# Shaping a minibinder for the Cas4 exonuclease

The target is the CRISPR-associated exonuclease Cas4 from Sulfolobaceae.

Target sequence: MVSVTDLKDYTLCKAIPWIRNKLGWREPITNSQKIARGVNLKDVVSDLPEPKYYEVHLRDKDSGLNGIVDVLTEDSVIEVKAFHRRFYEHFRIQLLAYAYLAEKNGFRIRNSILMMNKEKKLNIEIRKEHIEYIGTVVNKLAESLEDDSPPIVNPSPILCKACQYRLVCPVSVLL

Starting binder sequence: NEEVEKAIKKVKKVHYKLYFAAIKYIRKIIEELGLSDEEAERLFRRMRRVMLRNFRELIEMVREGKLPPGF

The two are predicted to dock like this:
């Protein structure tokens, strides 16, 4: 079983989900995560029409992908962030993955939306190619997690030096 | 202090798993690139040195009450 976070991290570096899942490197709930629990989803999307569903657990049984969607409407998945972020392009994979999960569960998703301070920061019109892309990446991720050997990656000295998994990474020891 | 000792035990378990994972990774690299015995030995020496340094750094962080991301 693999999370949307694993999928997002896989697109950044294939080694990260391997480290988390095969080495068992997991964190307790952080102070940032405790603060995020206080976000009022209903208030953020109060201007959107019904029906709205909150904190929706979705699974794709075929691939094992799972995630929790902040807000699901008739045709949209919405991710809500508590703070302004100067850079938010890295959320695109999460938005696509949630649309993929929703469609695997019978929803028809037209838009994946990132909200910050009641503002739409990203709005992705979901196309068939997006769903196919996520399906392809999920299968590659799942395959990599079946391997007892870490995946081969092309590490970047600059990125690996700043990586939060640096101290527990079997790949960066060669840099 | 009990919390610190529990965290140190977790770090030791992960380090043990990481050691064998790094060996498997290096063996894969040696085979893929056709490395000589001398080249392979250099990779294993680097791996051991870096892993020990990383382990000590991680233990120090735990003893200072700092939890690394992903811990």
């Amino acid at each position: 079983m693999v999370s949307v976070t694993d999928l997002k991290d896989y697109t950044l570096c294939k080694a990260i989900p391997w480290i988390r899942n095969k080495l068992g490197w997991r964190e307790p709930i952080t102070n940032s995560q405790k603060i995020a629990r206080g976000v009022n989803l209903k208030d953020v999307v109060s201007d959107l029409p019904e029906p709205k569903y909150y904190e929706v657990h979705l699974r794709d049984k075929d691939s094992g992908l799972n995630g929790i969607v902040d807000v699901l409407t008739e045709d949209s998945v919405i991710e809500v962030k508590a703070f302004h972020r100067r850079f938010y392009e890295h959320f695109r994979i999460q938005l696509l993955a949630y649309a993929y999960l929703a469609e695997k569960n019978g929803f028809r998703i037209r838009n994946s939306i990132l909200m910050m301070n009641k503002e739409k920061k990203l709005n992705i019109e979901i196309r068939k190619e997006h769903i196919e892309y996520i399906g392809t990446v999920v299968n590659k991720l799942a395959e990599s997690l079946e391997d007892d050997s870490p995946p081969i990656v092309n590490p970047s000295p600059i990125l690996c030096k700043a990586c939060q998994y640096r101290l527990v990474c079997p790949v960066s020891v060669l840099l | 202090n009990e919390e610190v000792e529990k965290a140190i035990k977790k770090v030791k378990k992960v380090h043990y798993k990481l050691y064998f994972a790094a060996i498997k990774y290096i063996r894969k690299i040696i085979e893929e690139l056709g490395l000589s015995d001398e080249e392979a030995e250099r990779l294993f020496r680097r791996m051991r040195r870096v892993m020990l340094r990383n382990f000590r750094e991680l233990i120090e962080m735990v003893r200072e009450g700092k939890l690394p991301p992903g811990f």

Every structure and change in binding described here is a computational prediction rather than an experimental observation.

## The first helix and the tail

What happens when the binder takes K28A in its first helix and G70A in its C-terminal tail? Predicted affinity is lower, so the starting design remains the baseline, the best design so far. Binder K28 forms a salt bridge with target D147, hydrogen-bonds to the backbone of target P150 and rests against target I152, while binder G70 shares a backbone hydrogen bond with target R26. Neither alanine holds a contact and the binder sits differently, so either substitution could be responsible.

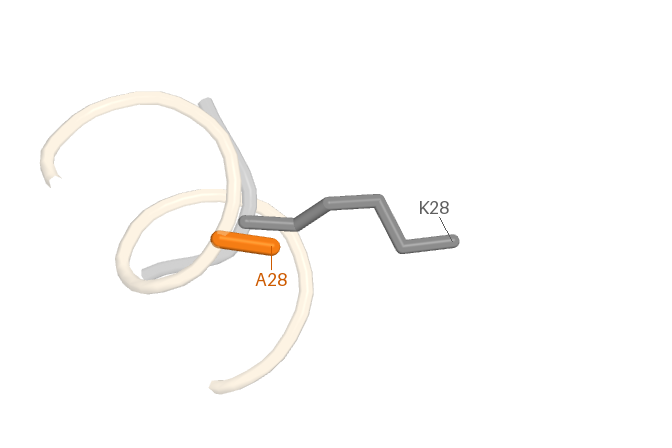
K28A, with the old binder laid onto the new pose, the old side chain gray and the new one orange; target residues, blue in close-ups, are too distant to appear. Dashes in these pictures mark polar contacts in a single prediction; a bond that most other predictions lack is treated as absent in the text.

How does the binder fare with I26T in the first helix and E60R in the second? The pair is expected to help, and both substitutions enter the baseline. Binder I26 lies against target L174, which the smaller threonine only grazes, while binder I29 and M47 now reach that leucine. Position 60 makes no lasting contact either way, and the salt bridge from binder E57 to target R166 disappears. Repacking around target L174 may explain the gain.

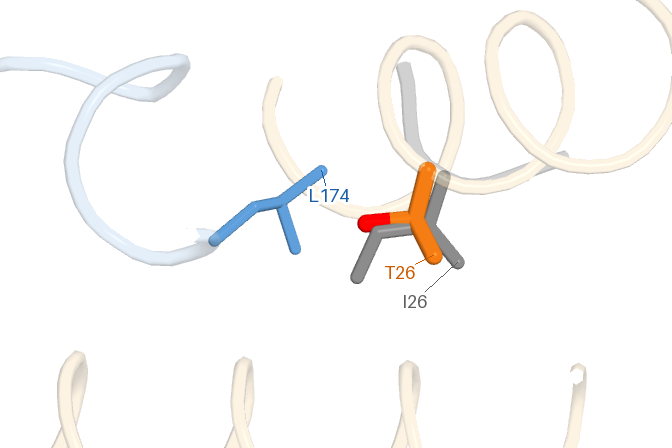
I26T beside target L174.

What if the tail ends in G70M and F71V? This design is predicted to bind more weakly and is set aside. Binder G70 only brushes target residues W25 to P28 in this baseline, whereas methionine meets target W25 and forms a backbone hydrogen bond with target R26. Valine keeps the phenylalanine's contact with target W25 and adds target G24 and R26. These richer contacts do not explain the loss.

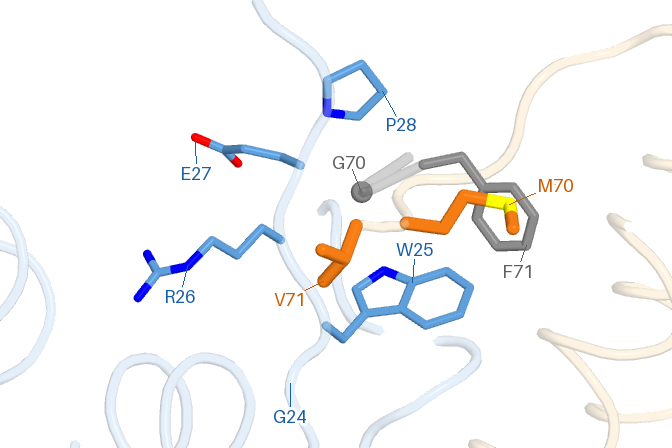
G70M and F71V with target G24, W25, R26, E27 and P28.

## Along both helices

Where do E32L in the first helix and M61H in the second lead? Predicted affinity is far lower, and the baseline stands. Binder E32 leans on target I152 and binder M61 skims target L167, but neither replacement engages the target, and the binding arrangement changes. Leucine might seem a natural partner for isoleucine, yet glutamate can offer its carbon stem to such a surface while leaving its charge in water.

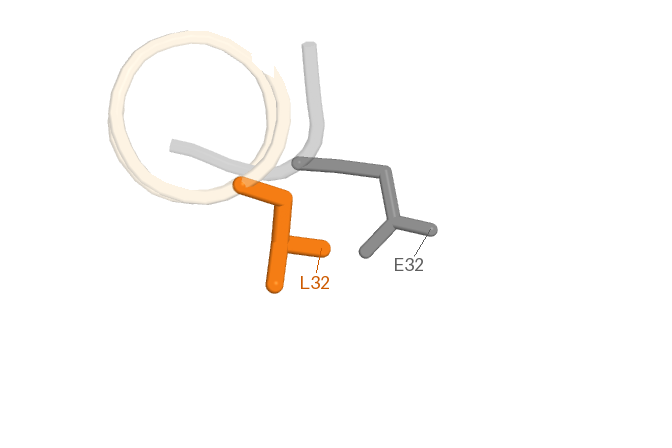
E32L, with the old binder overlaid on the new pose and no target residue near enough to draw.

How about N54A in the second helix with P68Y in the tail? This step is predicted to be severely damaging and is not kept. Binder N54 ordinarily touches target L167, and binder P68 sits against target W25. Both contacts vanish as the binder adopts another position. Proline restricts the backbone and often pairs well with aromatic rings, so its removal may unsettle the tail, though losing the asparagine could matter just as much.

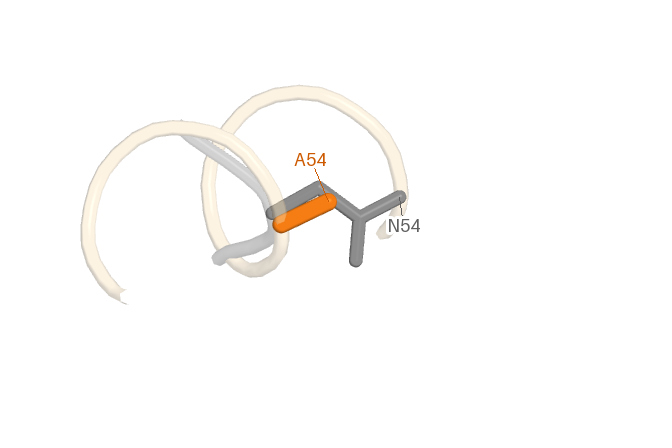
N54A, with the old binder overlaid on the new pose and no target residue in range.

What comes of shrinking a first-helix residue with L18A while enlarging a second-helix one with V50I? The binder is predicted to bind more tightly, making this the new baseline. Binder L18 presses against target V168, C169 and P170, whereas alanine only skirts that area. Isoleucine at position 50 keeps target V173 and adds target S172. Binder Y25 and L43 also reach target V173, while some contacts with target L174 are lost. The helices may be settling differently, but neither substitution can take sole credit.

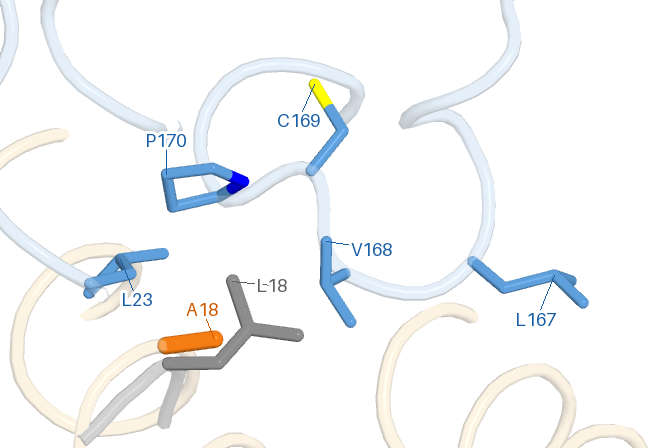
L18A facing target L23, L167, V168, C169 and P170.

Does anything change with L43V in the second helix and L67Y in the tail? The pair is predicted to be tolerated, without a gain, so the baseline stays. Binder L43 contacts target V173, while the shorter valine just grazes target L174. Binder M51 picks up target V173, perhaps compensating. Position 67 has no stable contact as either leucine or tyrosine.

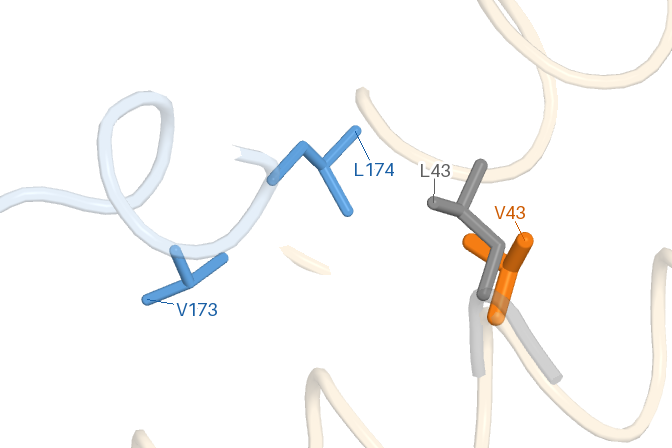
L43V near target V173 and L174.

## The first helix's binding face and its neighbors

What follows from A18N in the first helix and G70W in the tail? Together they are expected to hurt, and neither is retained. Asparagine makes fuller contact than alanine with target L23, V168 and P170, but placing a polar amide among nonpolar groups probably carries a cost. Tryptophan lies against target W25 and gives up the glycine's backbone hydrogen bond to target R26, another plausible source of the loss.

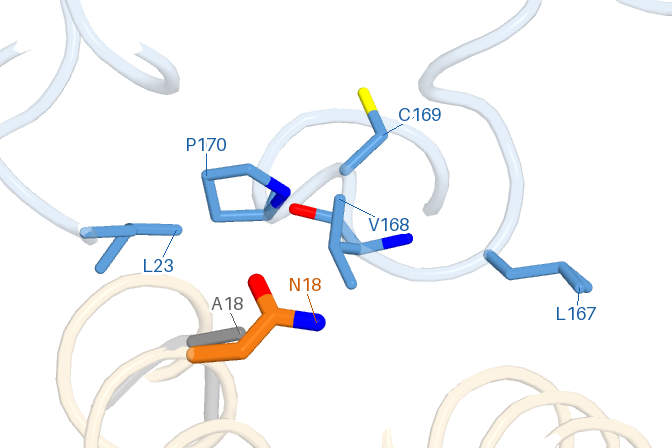
A18N among target L23, L167, V168, C169 and P170.

How does the first helix respond to Y25W and K28Y? Predicted affinity is about the same, leaving the baseline in place. Binder Y25 nestles among target P150, I152, V171 and V173 and hydrogen-bonds to the backbone of target V153. Tryptophan covers an overlapping patch and bonds to the backbone of target V171 instead. At position 28, tyrosine keeps target I152 but drops the lysine's hydrogen bonds to target S149 and P150. Gains and losses may cancel.

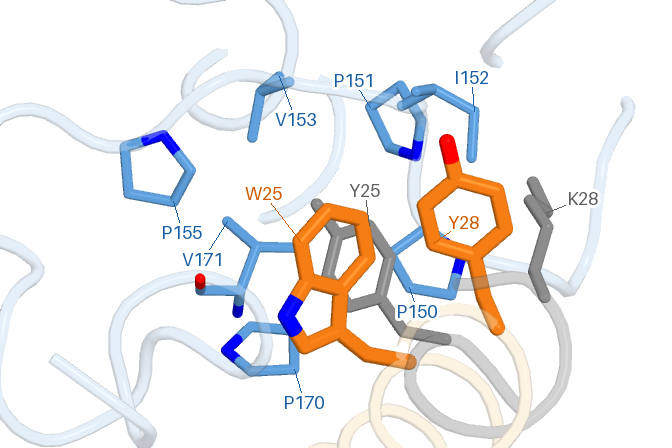
Y25W and K28Y with target residues including P150, I152, V153, P155 and V171.

And if the same helix takes Y25S, alongside L67M in the tail? Weaker binding is predicted, so the pair is dropped. Serine scarcely reaches the target patch around P150, I152 and V171 that tyrosine covers, and the hydrogen bond to target V153 is gone. Nearby binder K28 also loses its bonds to target S149 and P150. Since position 67 remains out of contact, the missing aromatic ring is the likelier cause.

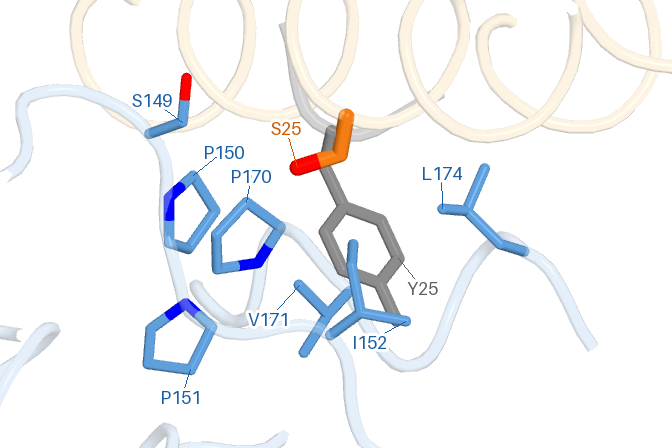
Y25S opposite target residues including P150, I152, V171 and L174.

## Around target W25 and the target's C-terminal end

What do R46Y and L58F, both in the second helix, do together? They are predicted to be damaging, and the baseline is unchanged. Binder R46 hydrogen-bonds to the backbone of target V173 and L175; tyrosine keeps only the latter bond and lies against target L174 and L175. Phenylalanine retains the leucine's contacts with target W25 and L167 and adds target V168. Lost positive charge or extra bulk might be responsible, but the contacts do not settle it.

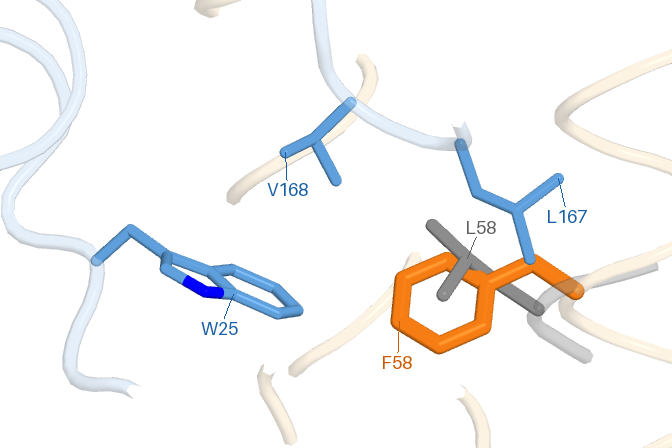
L58F beside target W25, L167 and V168.

What is the effect of V14I in the first helix with I50A in the second? This step is predicted to be advantageous, and both substitutions are carried forward. Binder I14 meets target W25 and V168, as valine does, with more nonpolar surface to offer. Alanine at position 50 lets go of target S172 but still touches target V173. Elsewhere, binder K17, K24 and Y25 gain contacts with target L23, D148 and L174, respectively, suggesting a better seating of the first helix.

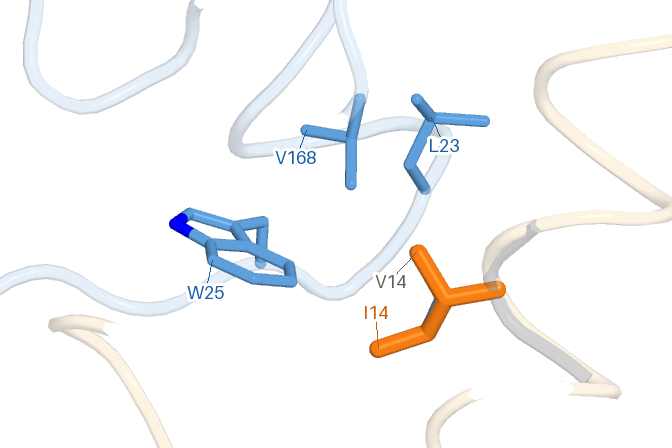
V14I with target L23, W25 and V168.

How do V62A in the second helix and F71L at the tail's tip compare with this baseline? Predicted affinity hardly moves, and they are not adopted. Position 62 stays clear of the target, and leucine takes over the phenylalanine's contact with target W25. Binder P69 loses its backbone hydrogen bond to that tryptophan, while binder I14 gains target L23. An aromatic ring therefore seems optional at position 71.

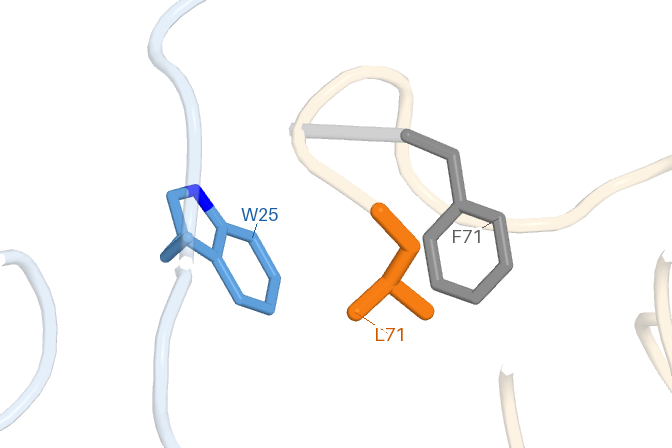
F71L against target W25.

What happens with A22L and E32D, both in the first helix? The design is predicted to bind much more weakly and is discarded. Binder A22 fits against target P170, yet the larger leucine makes only glancing contact with target P170 and V173. Aspartate, a carbon shorter than glutamate, loses target I152. Binder A21, K28 and I29 also shed contacts, as might happen if bulk at position 22 pushed the helix away, although the shortening at 32 may contribute.

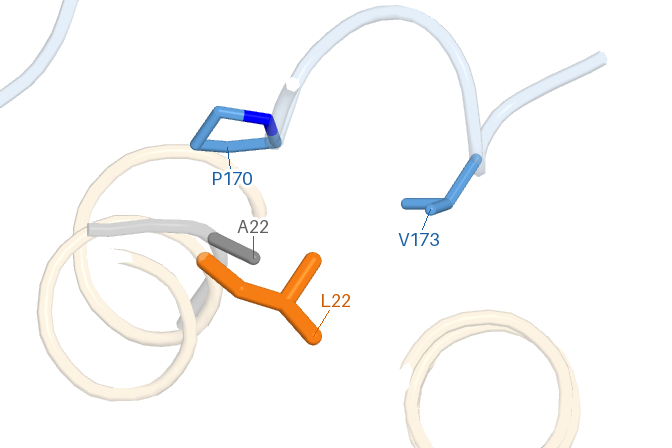
A22L near target P170 and V173.

## The second helix and the target's backbone

Where does N54Y in the second helix, paired with G70D in the tail, leave the binder? The combination is expected to hurt greatly, so the baseline holds. Binder N54 hydrogen-bonds to the backbone of target R166 and touches target L167, while binder G70 pairs with the backbone of target R26. Neither replacement maintains a contact, and the binder docks differently. Such close approaches to the target's main chain may suit only compact residues.

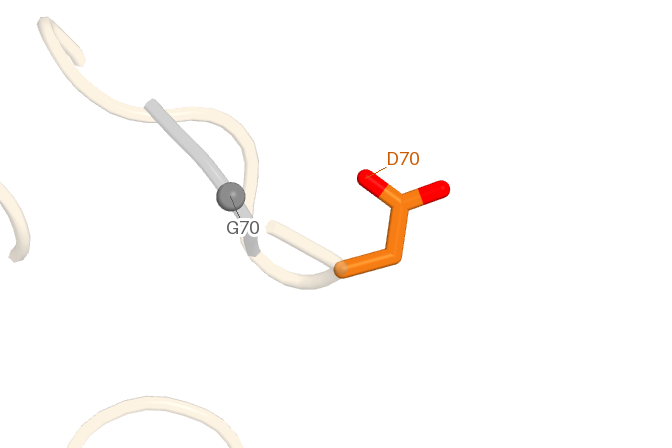
G70D, with the old binder overlaid on the new pose and no target residue close enough to show.

What about I23V in the first helix and R46K in the second? They are predicted to be tolerated but bring no advance on the baseline. Position 23 has no persistent contact before or after. Like arginine, lysine lies along target L174 and hydrogen-bonds to its backbone, and it extends both interactions to target L175. Either long, positively charged side chain appears able to serve here.

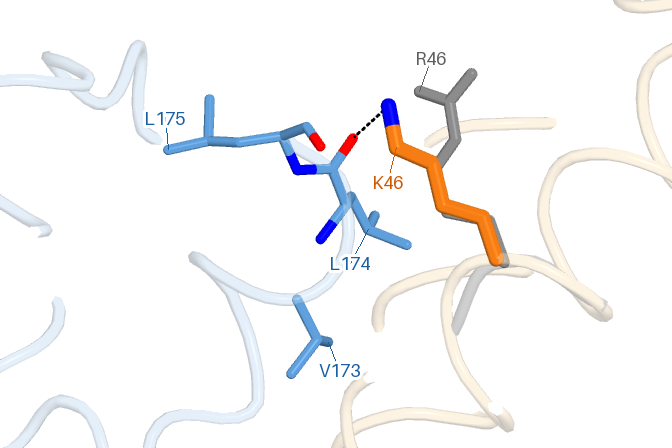
R46K with target V173, L174 and L175.

Does the answer differ when R46K comes with F55L, also in the second helix? Predicted affinity is again essentially unchanged, and the baseline is kept. Lysine once more reaches target L175 as well as the arginine's partner, target L174, while position 55 engages the target with neither side chain. A similar result with a different companion supports the idea that lysine and arginine are interchangeable at position 46.

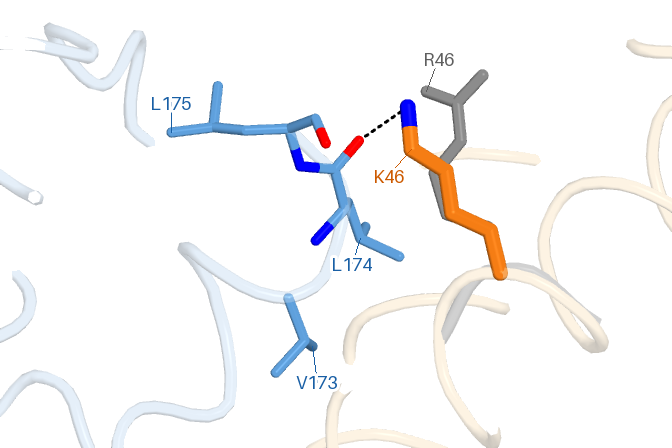
R46K alongside target V173, L174 and L175.

## The interface as a whole

The best design emerges from the step combining V14I and I50A. Relative to the start it carries V14I, L18A, I26T, V50A and E60R. Its predicted affinity is far higher, and its interface is modelled with confidence.

Final binder sequence: NEEVEKAIKKVKKIHYKAYFAAIKYTRKIIEELGLSDEEAERLFRRMRRAMLRNFRELIRMVREGKLPPGF

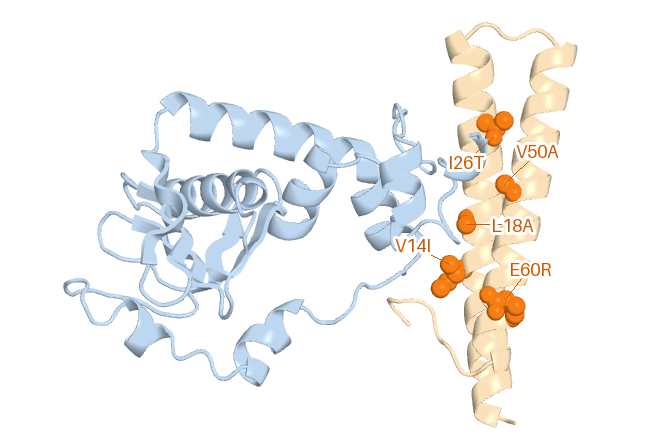
The final complex, with the target pale blue, the binder pale orange and side chains that differ from the start as orange spheres.

Because every step pairs substitutions, preferences at single positions are inferences. On the binder's first helix, the predictions favor a large aromatic residue at 25, tyrosine or tryptophan, to cover target I152 and V171 and bond to the nearby backbone. They favor isoleucine at 14 against target W25 and V168, and alanine at 18 and 22 near target P170. Binder T26 and I29 border target L174, while binder K28 and E32 lay long side chains against target I152.

On the second helix, the predictions favor arginine or lysine at 46 for the target's C-terminal backbone, a nonpolar residue at 50 for target V173, where alanine suffices, and asparagine at 54 beside target R166 and L167. In the tail, they favor proline at 68 and phenylalanine or leucine at 71 around target W25, with glycine at 70 next to target R26.

The changes to avoid are those that accompany predicted losses. Every step replacing binder E32, N54 or G70 lowers predicted affinity, as do those bringing a polar amide to 18, bulk to 22, serine to 25, or aromatic rings to 46 and 58 together. Added contact alone is a poor guide, since the predictions favor side chains whose size and polarity suit the patch they face.